Engineer: These are the two sequences, both numbered sequentially along the chain shown.
The target, the bacterial Fe-S metabolism protein SufE: METVNERIDQIVEEFVDLDGREKLELLLDFANRLPPLSADYLAKKENEDRRVHECQTSVFLWPEITDGSMQLVAEVAEEAPTVKGFVAILSEAVASRPQTEAQELPDDLLEKMGLADVLGMLRSRGLRAIVSRVRRELIDAE
The starting binder, a nanobody: QVQLVESGGGLVQAGGSLRLSCAASGSTSGILRRGWYRQAPGKQRELVAAILLKIEIDYADSVKGRFTLSRDNAKNTVYLQMNSLKPEDTAVYYCNVFESRNYWGQGTQVTVSS

Computed backbone of the complex, before any changes:
Amino acid sequence: METVNERIDQIVEEFVDLDGREKLELLLDFANRLPPLSADYLAKKENEDRRVHECQTSVFLWPEITDGSMQLVAEVAEEAPTVKGFVAILSEAVASRPQTEAQELPDDLLEKMGLADVLGMLRSRGLRAIVSRVRRELIDAE
Amino acid sequence: QVQLVESGGGLVQAGGSLRLSCAASGSTSGILRRGWYRQAPGKQRELVAAILLKIEIDYADSVKGRFTLSRDNAKNTVYLQMNSLKPEDTAVYYCNVFESRNYWGQGTQVTVSS
């Protein structure tokens, strides 16, 4: 099975050779892969402060460890499909991998994908905050 | 090449409203992001509002809830509706588009008196 680092390398390679429009279109494809919240997570959303307050976009994150394996459950506002696509990429990158691989998520993933100029400063700031929070919480989780 | 024509600036009392317009012409089919920046005397140019992929809109924290970015695709024009204006909104407002690089309009002055 591919490590988090190997998955990240493959995603970066898919993006770096694309022009700005192609990058955005690929993000929209990934957005369609992010599943809606289950009833359990809808209840958690009402009872836990899981919103990423650094983002103007409504983003809720549950980076979790189950039996030593990573999972990222998330909800992203439908009016922000590029953010939703990026979160879907993070979810797929860590899915079912050992917690020890959480350190393989780079803090500069957005820059490695060449997305910062395309998305603009405010959106890039929000996405960097999402990566940082996911990485930190997966590393620190029990 | 993209050409940008801004209009709608002027002098207004605090609490008032203005609507800025930016029409784009030339090779516009490749534009990915459109919006407005502003620059007050002695300050750095800052983002006010931008729209990505024709639907995703970001606002600077200082204008959120007061300014609304909208578009007219048939006219290749974006609008900035500025409500509840404050003296600190006084600046030159620049239309901006991004394709593979940024293109800038000439700027339009907005002055908000107390």
Where on the target does the nanobody sit?

Analyst: On a mostly helical surface. One target helix offers G20, R21, L24, E25 and L28, and another region offers D117, V118, L119, L122 and R123. Between them lie A80, P81 and T82, with Q56 at the edge. The site is therefore greasy in the middle, with charges around it. Every structure and every effect on binding described here comes from computation, not from an experiment.

Engineer: And what does the starting nanobody do there?

Analyst: In CDR1, L32 touches G20, R21 and L24, while R33 hydrogen-bonds to the backbone of D117 and V118. In CDR2, L52 and L53 meet L24, I55 meets P81, E56 and D58 form salt bridges with R123, and the backbone of Y59 hydrogen-bonds to Q56. F98 in CDR3 covers D117 and V118, and L47 in the framework touches L122.

Engineer: Take the mutant L32R+L53F+E56V first. What happens?

Analyst: It is predicted to bind far more weakly, and the model can't place it reliably. In the start, E56 pairs with R123 and hydrogen-bonds to T82. Valine has no charge or polar group to do either, which probably hurts, but the three edits can't be separated. The start remains the best design so far.

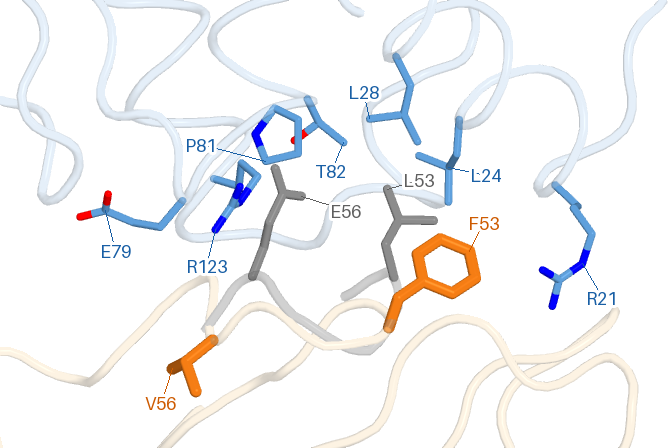
Close-up of L53F and E56V laid onto the earlier design's pose, old side chains gray, new ones orange and target residues blue, including L24, T82 and R123. Here and below, any dashes link polar atoms that lie close in one sampled model; the description keeps to bonds found in a majority of the models.

Engineer: Next, L32A+D58E, on that same start.

Analyst: Predicted affinity increases. A32 still touches G20 and R21 but gives up L24. E58 keeps the salt bridge with R123 and now also lies against it, perhaps because glutamate is longer than aspartate with the same charge. L53 gains R21 and E25, while I55 loses P81. The shares of the two edits are unknown, and both are carried forward.

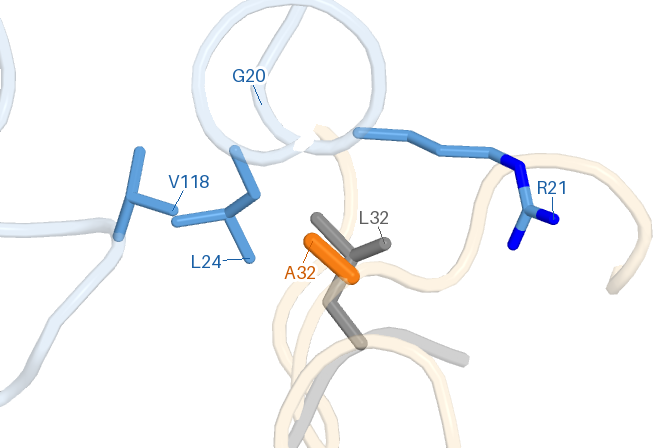
Close-up of L32A, with target residues G20, R21, L24 and V118.

Engineer: Now two neighbours in CDR2 become aromatic: L52F+L53W.

Analyst: The pair is expected to help. F52 keeps L24 and L119, the contacts L52 had. W53 trades L24 and L28 for a hydrogen bond to E25, and still touches R21 and E25. I55 regains P81 and adds L24. Larger aromatic surfaces plausibly suit this greasy patch, though the prediction doesn't say which edit matters. Both stay in the best design so far.

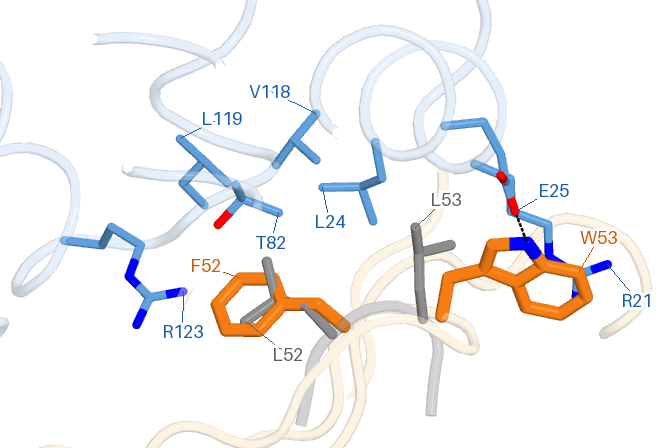
Close-up of L52F and L53W, with target residues including R21, L24, E25 and L119.

Engineer: F98P changes a single CDR3 residue. How does it fare?

Analyst: This one is a predicted loss. F98 rests on D117 and V118, whereas P98 only grazes them and G120. R33 shifts too, swapping its hydrogen bonds to the backbone of D117 and V118 for one to L119. Proline is smaller and has no aromatic ring, so it likely covers this spot poorly. F98 stays.

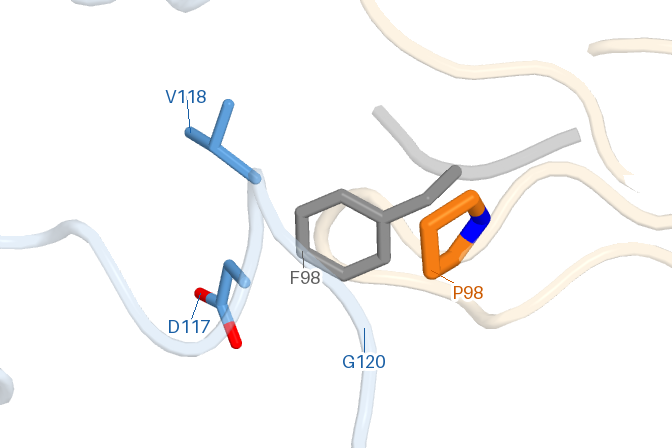
Close-up of F98P, the old binder laid onto the new pose, with target residues D117, V118 and G120.

Engineer: Then W53L+I55F+F98Y, which puts the original leucine back at 53.

Analyst: The mutant is predicted to bind more tightly. L53 recovers L24 and L28 while keeping R21 and E25, so a greasy side chain seems to fit there. Y98 holds the same two residues as F98 did. F55 shows no steady contact in this model, and E58 exchanges its salt bridge with R123 for a hydrogen bond to that residue's backbone. No single edit can take the credit, but all three are carried forward.

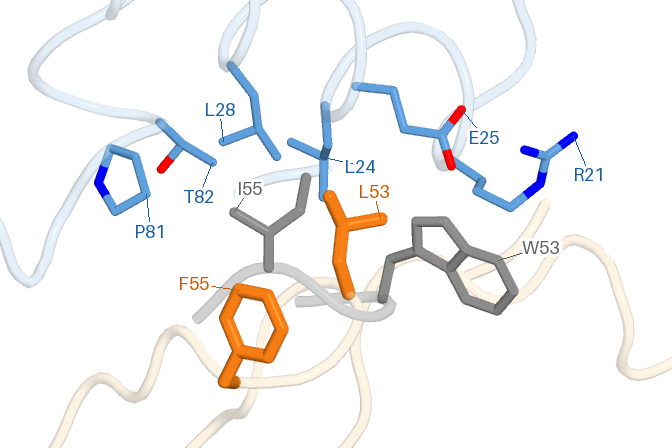
Close-up of W53L and I55F, with target residues including R21, L24, L28 and P81.

Engineer: What about G30T+E58K+Y59H?

Analyst: Predicted affinity decreases sharply, with no dependable placement. E58 sits against L122 and R123, and K58 would bring a positive charge to the positive R123, a likely source of repulsion. G30 only grazes R21, and Y59 contributes a hydrogen bond from its backbone to Q56. The parts played by T30 and H59 stay unknown. None of these edits is kept.

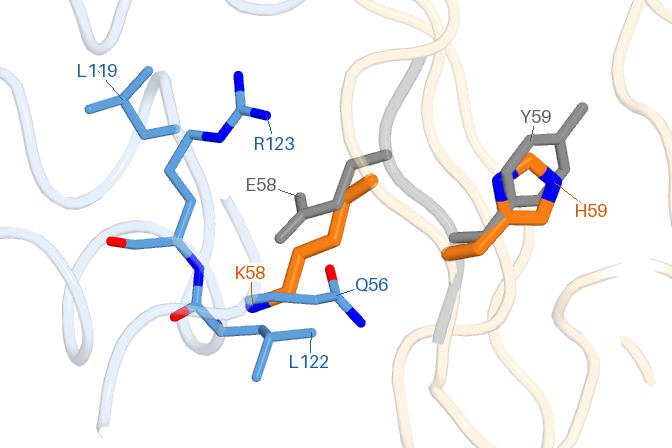
Close-up of E58K and Y59H laid onto the earlier design's pose, with target residues Q56, L119, L122 and R123.

Engineer: A32Y, on its own.

Analyst: It is expected to hurt badly. A32 touches G20 and R21, and with tyrosine there the model no longer finds a trustworthy pose. As the only edit, it carries the whole predicted loss. Tyrosine is much larger than alanine, so crowding is a reasonable guess. A32 remains.

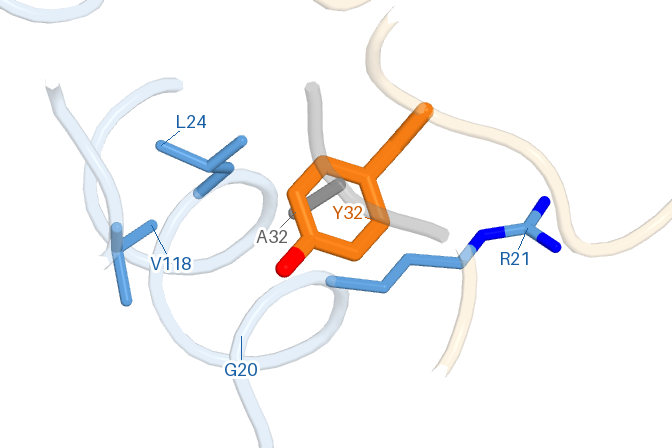
Close-up of A32Y, with target residues G20, R21, L24 and V118.

Engineer: Now G30S+L53M+E58Q.

Analyst: A predicted loss, though not a collapse. S30 grazes R21 just as G30 does. M53 keeps R21, L24 and E25 but loses L28. Q58 still touches R123, yet drops L122 and the hydrogen bond to the backbone of R123, and F52 also loses R123. Glutamine lacks glutamate's negative charge, which may matter beside R123, but the edits came together. The best design so far is unchanged.

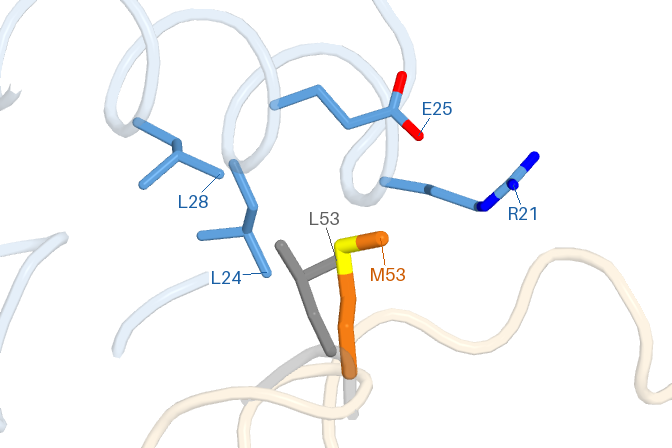
Close-up of L53M, with target residues R21, L24, E25 and L28.

Engineer: R33Y+Y98K alters both residues that face D117 and V118.

Analyst: It is predicted to bind far more weakly, again without a reliable pose. R33 hydrogen-bonds to the backbone of D117 and V118, and Y98 lies against the same pair. K98 replaces an aromatic ring with a flexible charged chain, probably a poorer cover for V118. Which edit does more harm can't be told. Neither is adopted.

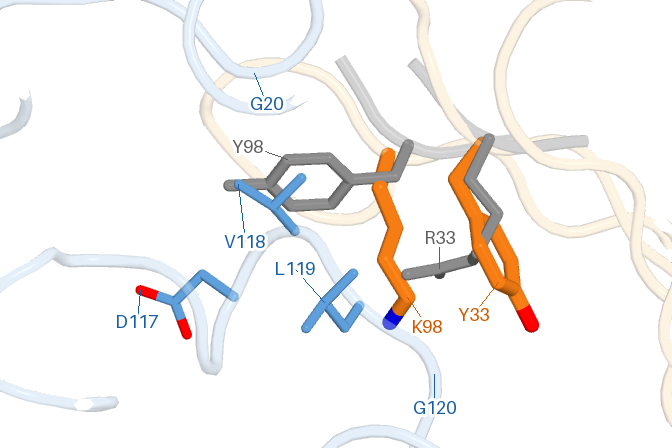
Close-up of R33Y and Y98K, with target residues including G20, D117, V118 and L119.

Engineer: E58Q returns, this time as E58Q+Y98R.

Analyst: Predicted affinity falls steeply, and the placement can't be trusted. Q58 again removes the negative charge near R123, and R98 again removes the aromatic ring over D117 and V118. Either could contribute, and the pair doesn't say how much. E58 and Y98 both stay.

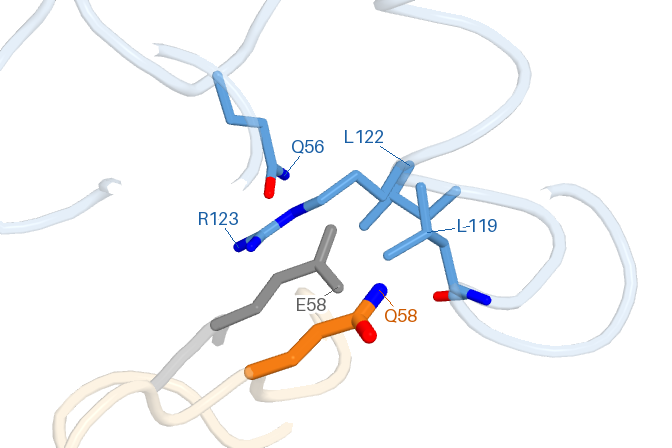
Close-up of E58Q, with target residues Q56, L119, L122 and R123.

Engineer: F52Q, alone.

Analyst: A large predicted loss, and this time it belongs to one edit. F52 touches L24, L119 and R123, while Q52 keeps only L24. L53 moves as well, leaving R21, E25 and L28 for P81 and T82. A polar side chain is likely a poor match for the leucines here. F52 is retained.

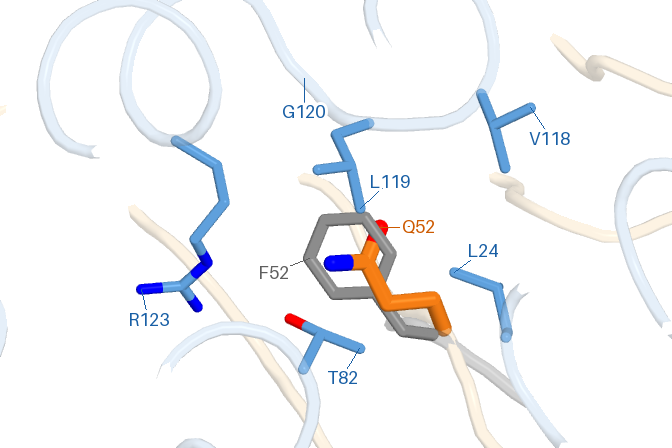
Close-up of F52Q, with target residues including L24, L119 and R123.

Engineer: R33L+F52Y+L53Q?

Analyst: This mutant is expected to bind much more weakly, with no pose to rely on. L33 can't make the side-chain hydrogen bonds that R33 makes to the backbone of D117 and V118. Q53 puts a polar group where L53 meets L24 and L28. Those are plausible causes, but the effect of Y52 is hidden among them. All three positions stay as they were.

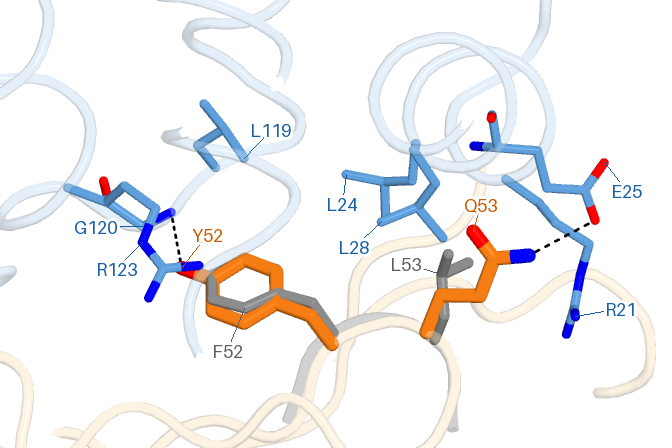
Close-up of F52Y and L53Q, with target residues including L24, L28, L119 and R123.

Engineer: A32L+E58N+E99M.

Analyst: Predicted affinity drops a long way, and the nanobody settles in a different pose. L32 merely grazes E14 and L26, N58 now hydrogen-bonds to R21, and M99 has no steady contact, where E99 had only grazed G20. N58 is shorter than E58 and uncharged, which may weaken the hold near R123. With the whole pose changed, blame can't be assigned. The best design so far stands.

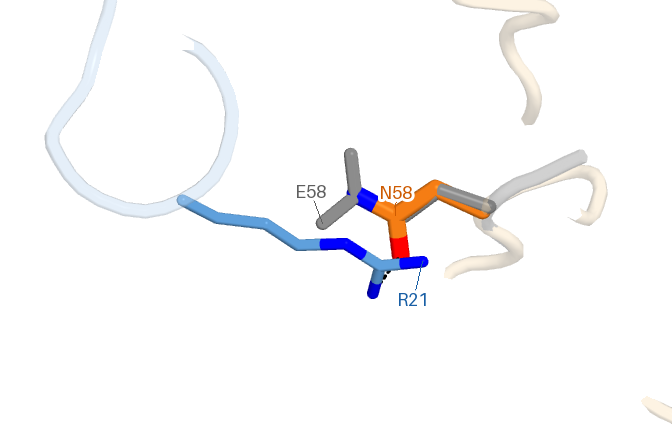
Close-up of E58N, the old binder laid onto the new pose, with target residue R21.

Engineer: A32L again, now with R33Y.

Analyst: Another heavy predicted loss, with no confident placement. Leucine is bulkier than the alanine beside G20 and R21, and tyrosine lacks the positive charge of R33. Both edits have now appeared only in combinations, so neither is judged alone. A32 and R33 are kept.

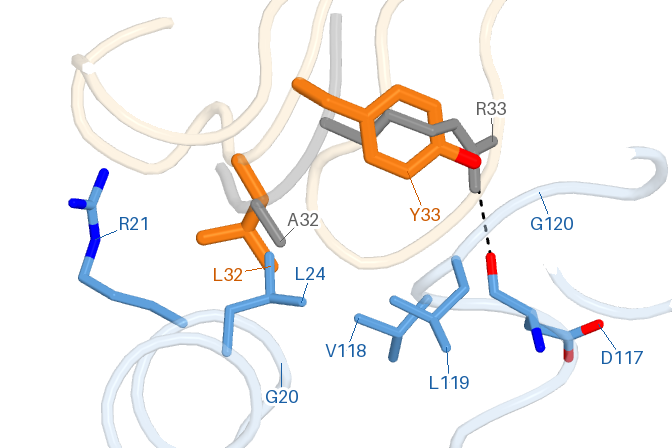
Close-up of A32L and R33Y, with target residues including G20, R21, D117 and V118.

Engineer: L53K, by itself.

Analyst: It is predicted to hurt binding severely, and the model loses its grip on the pose. L53 touches R21, L24, E25 and L28. A lysine there would place a positive charge near R21 and among leucines, which probably outweighs any attraction to E25. L53 stays.

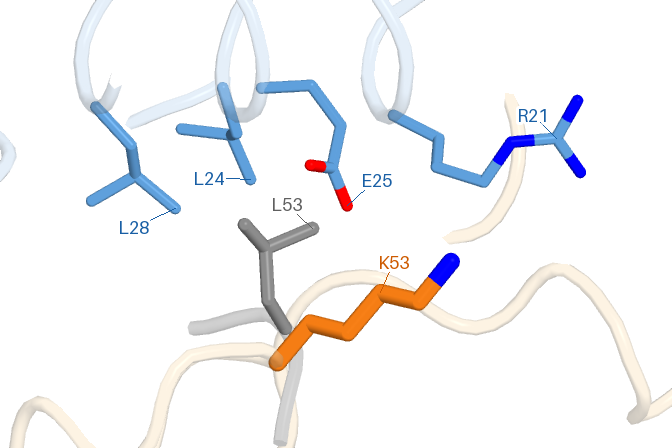
Close-up of L53K, with target residues R21, L24, E25 and L28.

Engineer: G30D+Y98F restores the original phenylalanine at 98.

Analyst: The prediction is a large loss. F98 still covers D117 and V118 and even adds G20, while D30 has no steady contact. Elsewhere, S29 and I31 gain R21, but A32 loses G20 and L53 loses R21 and E25. These mixed changes don't clearly explain so large an effect, nor separate the two edits. G30 and Y98 remain.

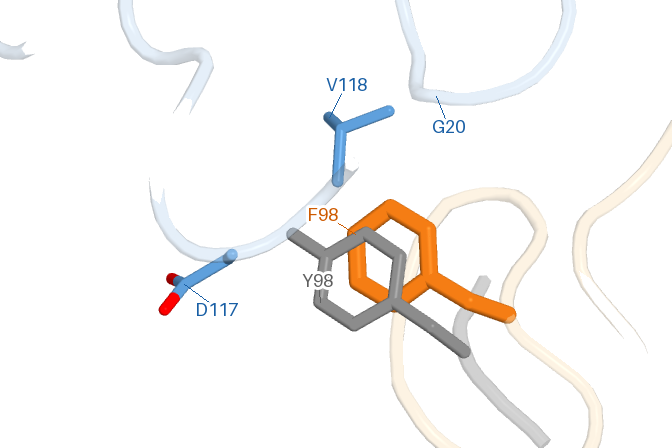
Close-up of Y98F, with target residues G20, D117 and V118.

Engineer: And R34M, in CDR1?

Analyst: Predicted affinity increases. Neither R34 nor M34 has a steady contact with the target, so the contacts don't explain the gain. M34 is carried forward.

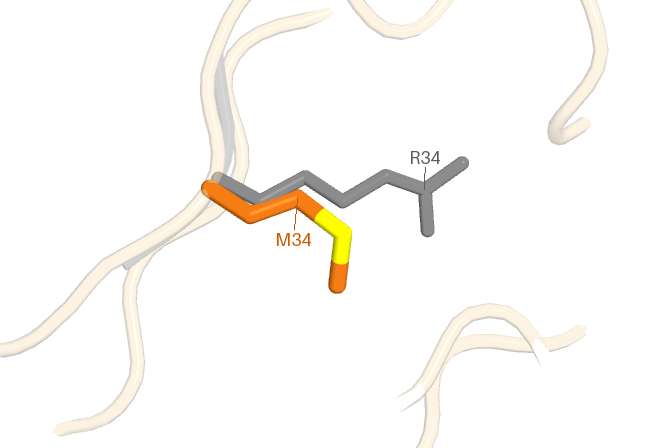
Close-up of R34M, with no target residue close enough to be drawn.

Engineer: Which design comes out on top?

Analyst: The one just described, predicted to bind far more tightly than the start. It carries L32A, R34M, L52F, I55F, D58E and F98Y.
The final nanobody: QVQLVESGGGLVQAGGSLRLSCAASGSTSGIARMGWYRQAPGKQRELVAAIFLKFEIEYADSVKGRFTLSRDNAKNTVYLQMNSLKPEDTAVYYCNVYESRNYWGQGTQVTVSS

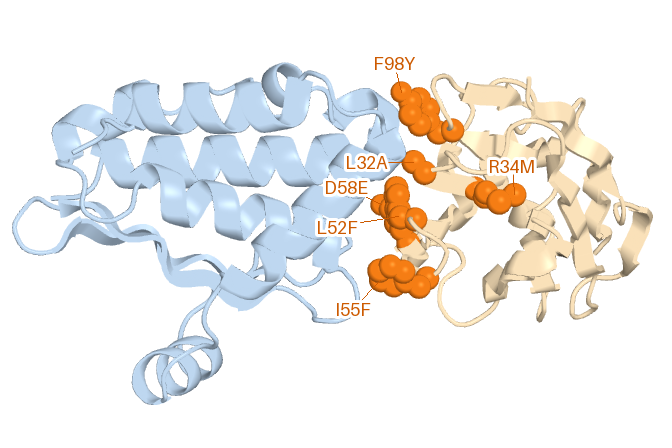
The whole final complex, target pale blue and binder pale orange, with the side chains that differ from the start as orange spheres.

Engineer: So what does this target want from a binder?

Analyst: The predictions favor a greasy CDR2 centre. Position 52 does best with phenylalanine against L24 and L119, and glutamine there is costly on its own. Position 53 favors leucine across R21, L24, E25 and L28, and lysine is clearly one to avoid. F55 reaches L28 and P81 in the final model, though its own share of the gain is unproven.

Around that centre, charge seems to matter. E56 binds T82 and R123, and its only replacement, valine, came in a failing group. At 58, glutamate looks best near R123: lysine, glutamine and asparagine all appeared in weaker mutants, though never alone.

In CDR1, position 32 favors a small alanine, with tyrosine harmful by itself. R33 is worth keeping for the backbone of D117 and V118, since every mutant that lost it fell far behind, always with other edits present. In CDR3, position 98 favors an aromatic side chain over D117 and V118. Proline alone is worse, lysine and arginine appeared only in losing pairs, and the choice between tyrosine and phenylalanine isn't settled. Finally, R34M is a reminder that a predicted gain can come from a residue that never touches the target.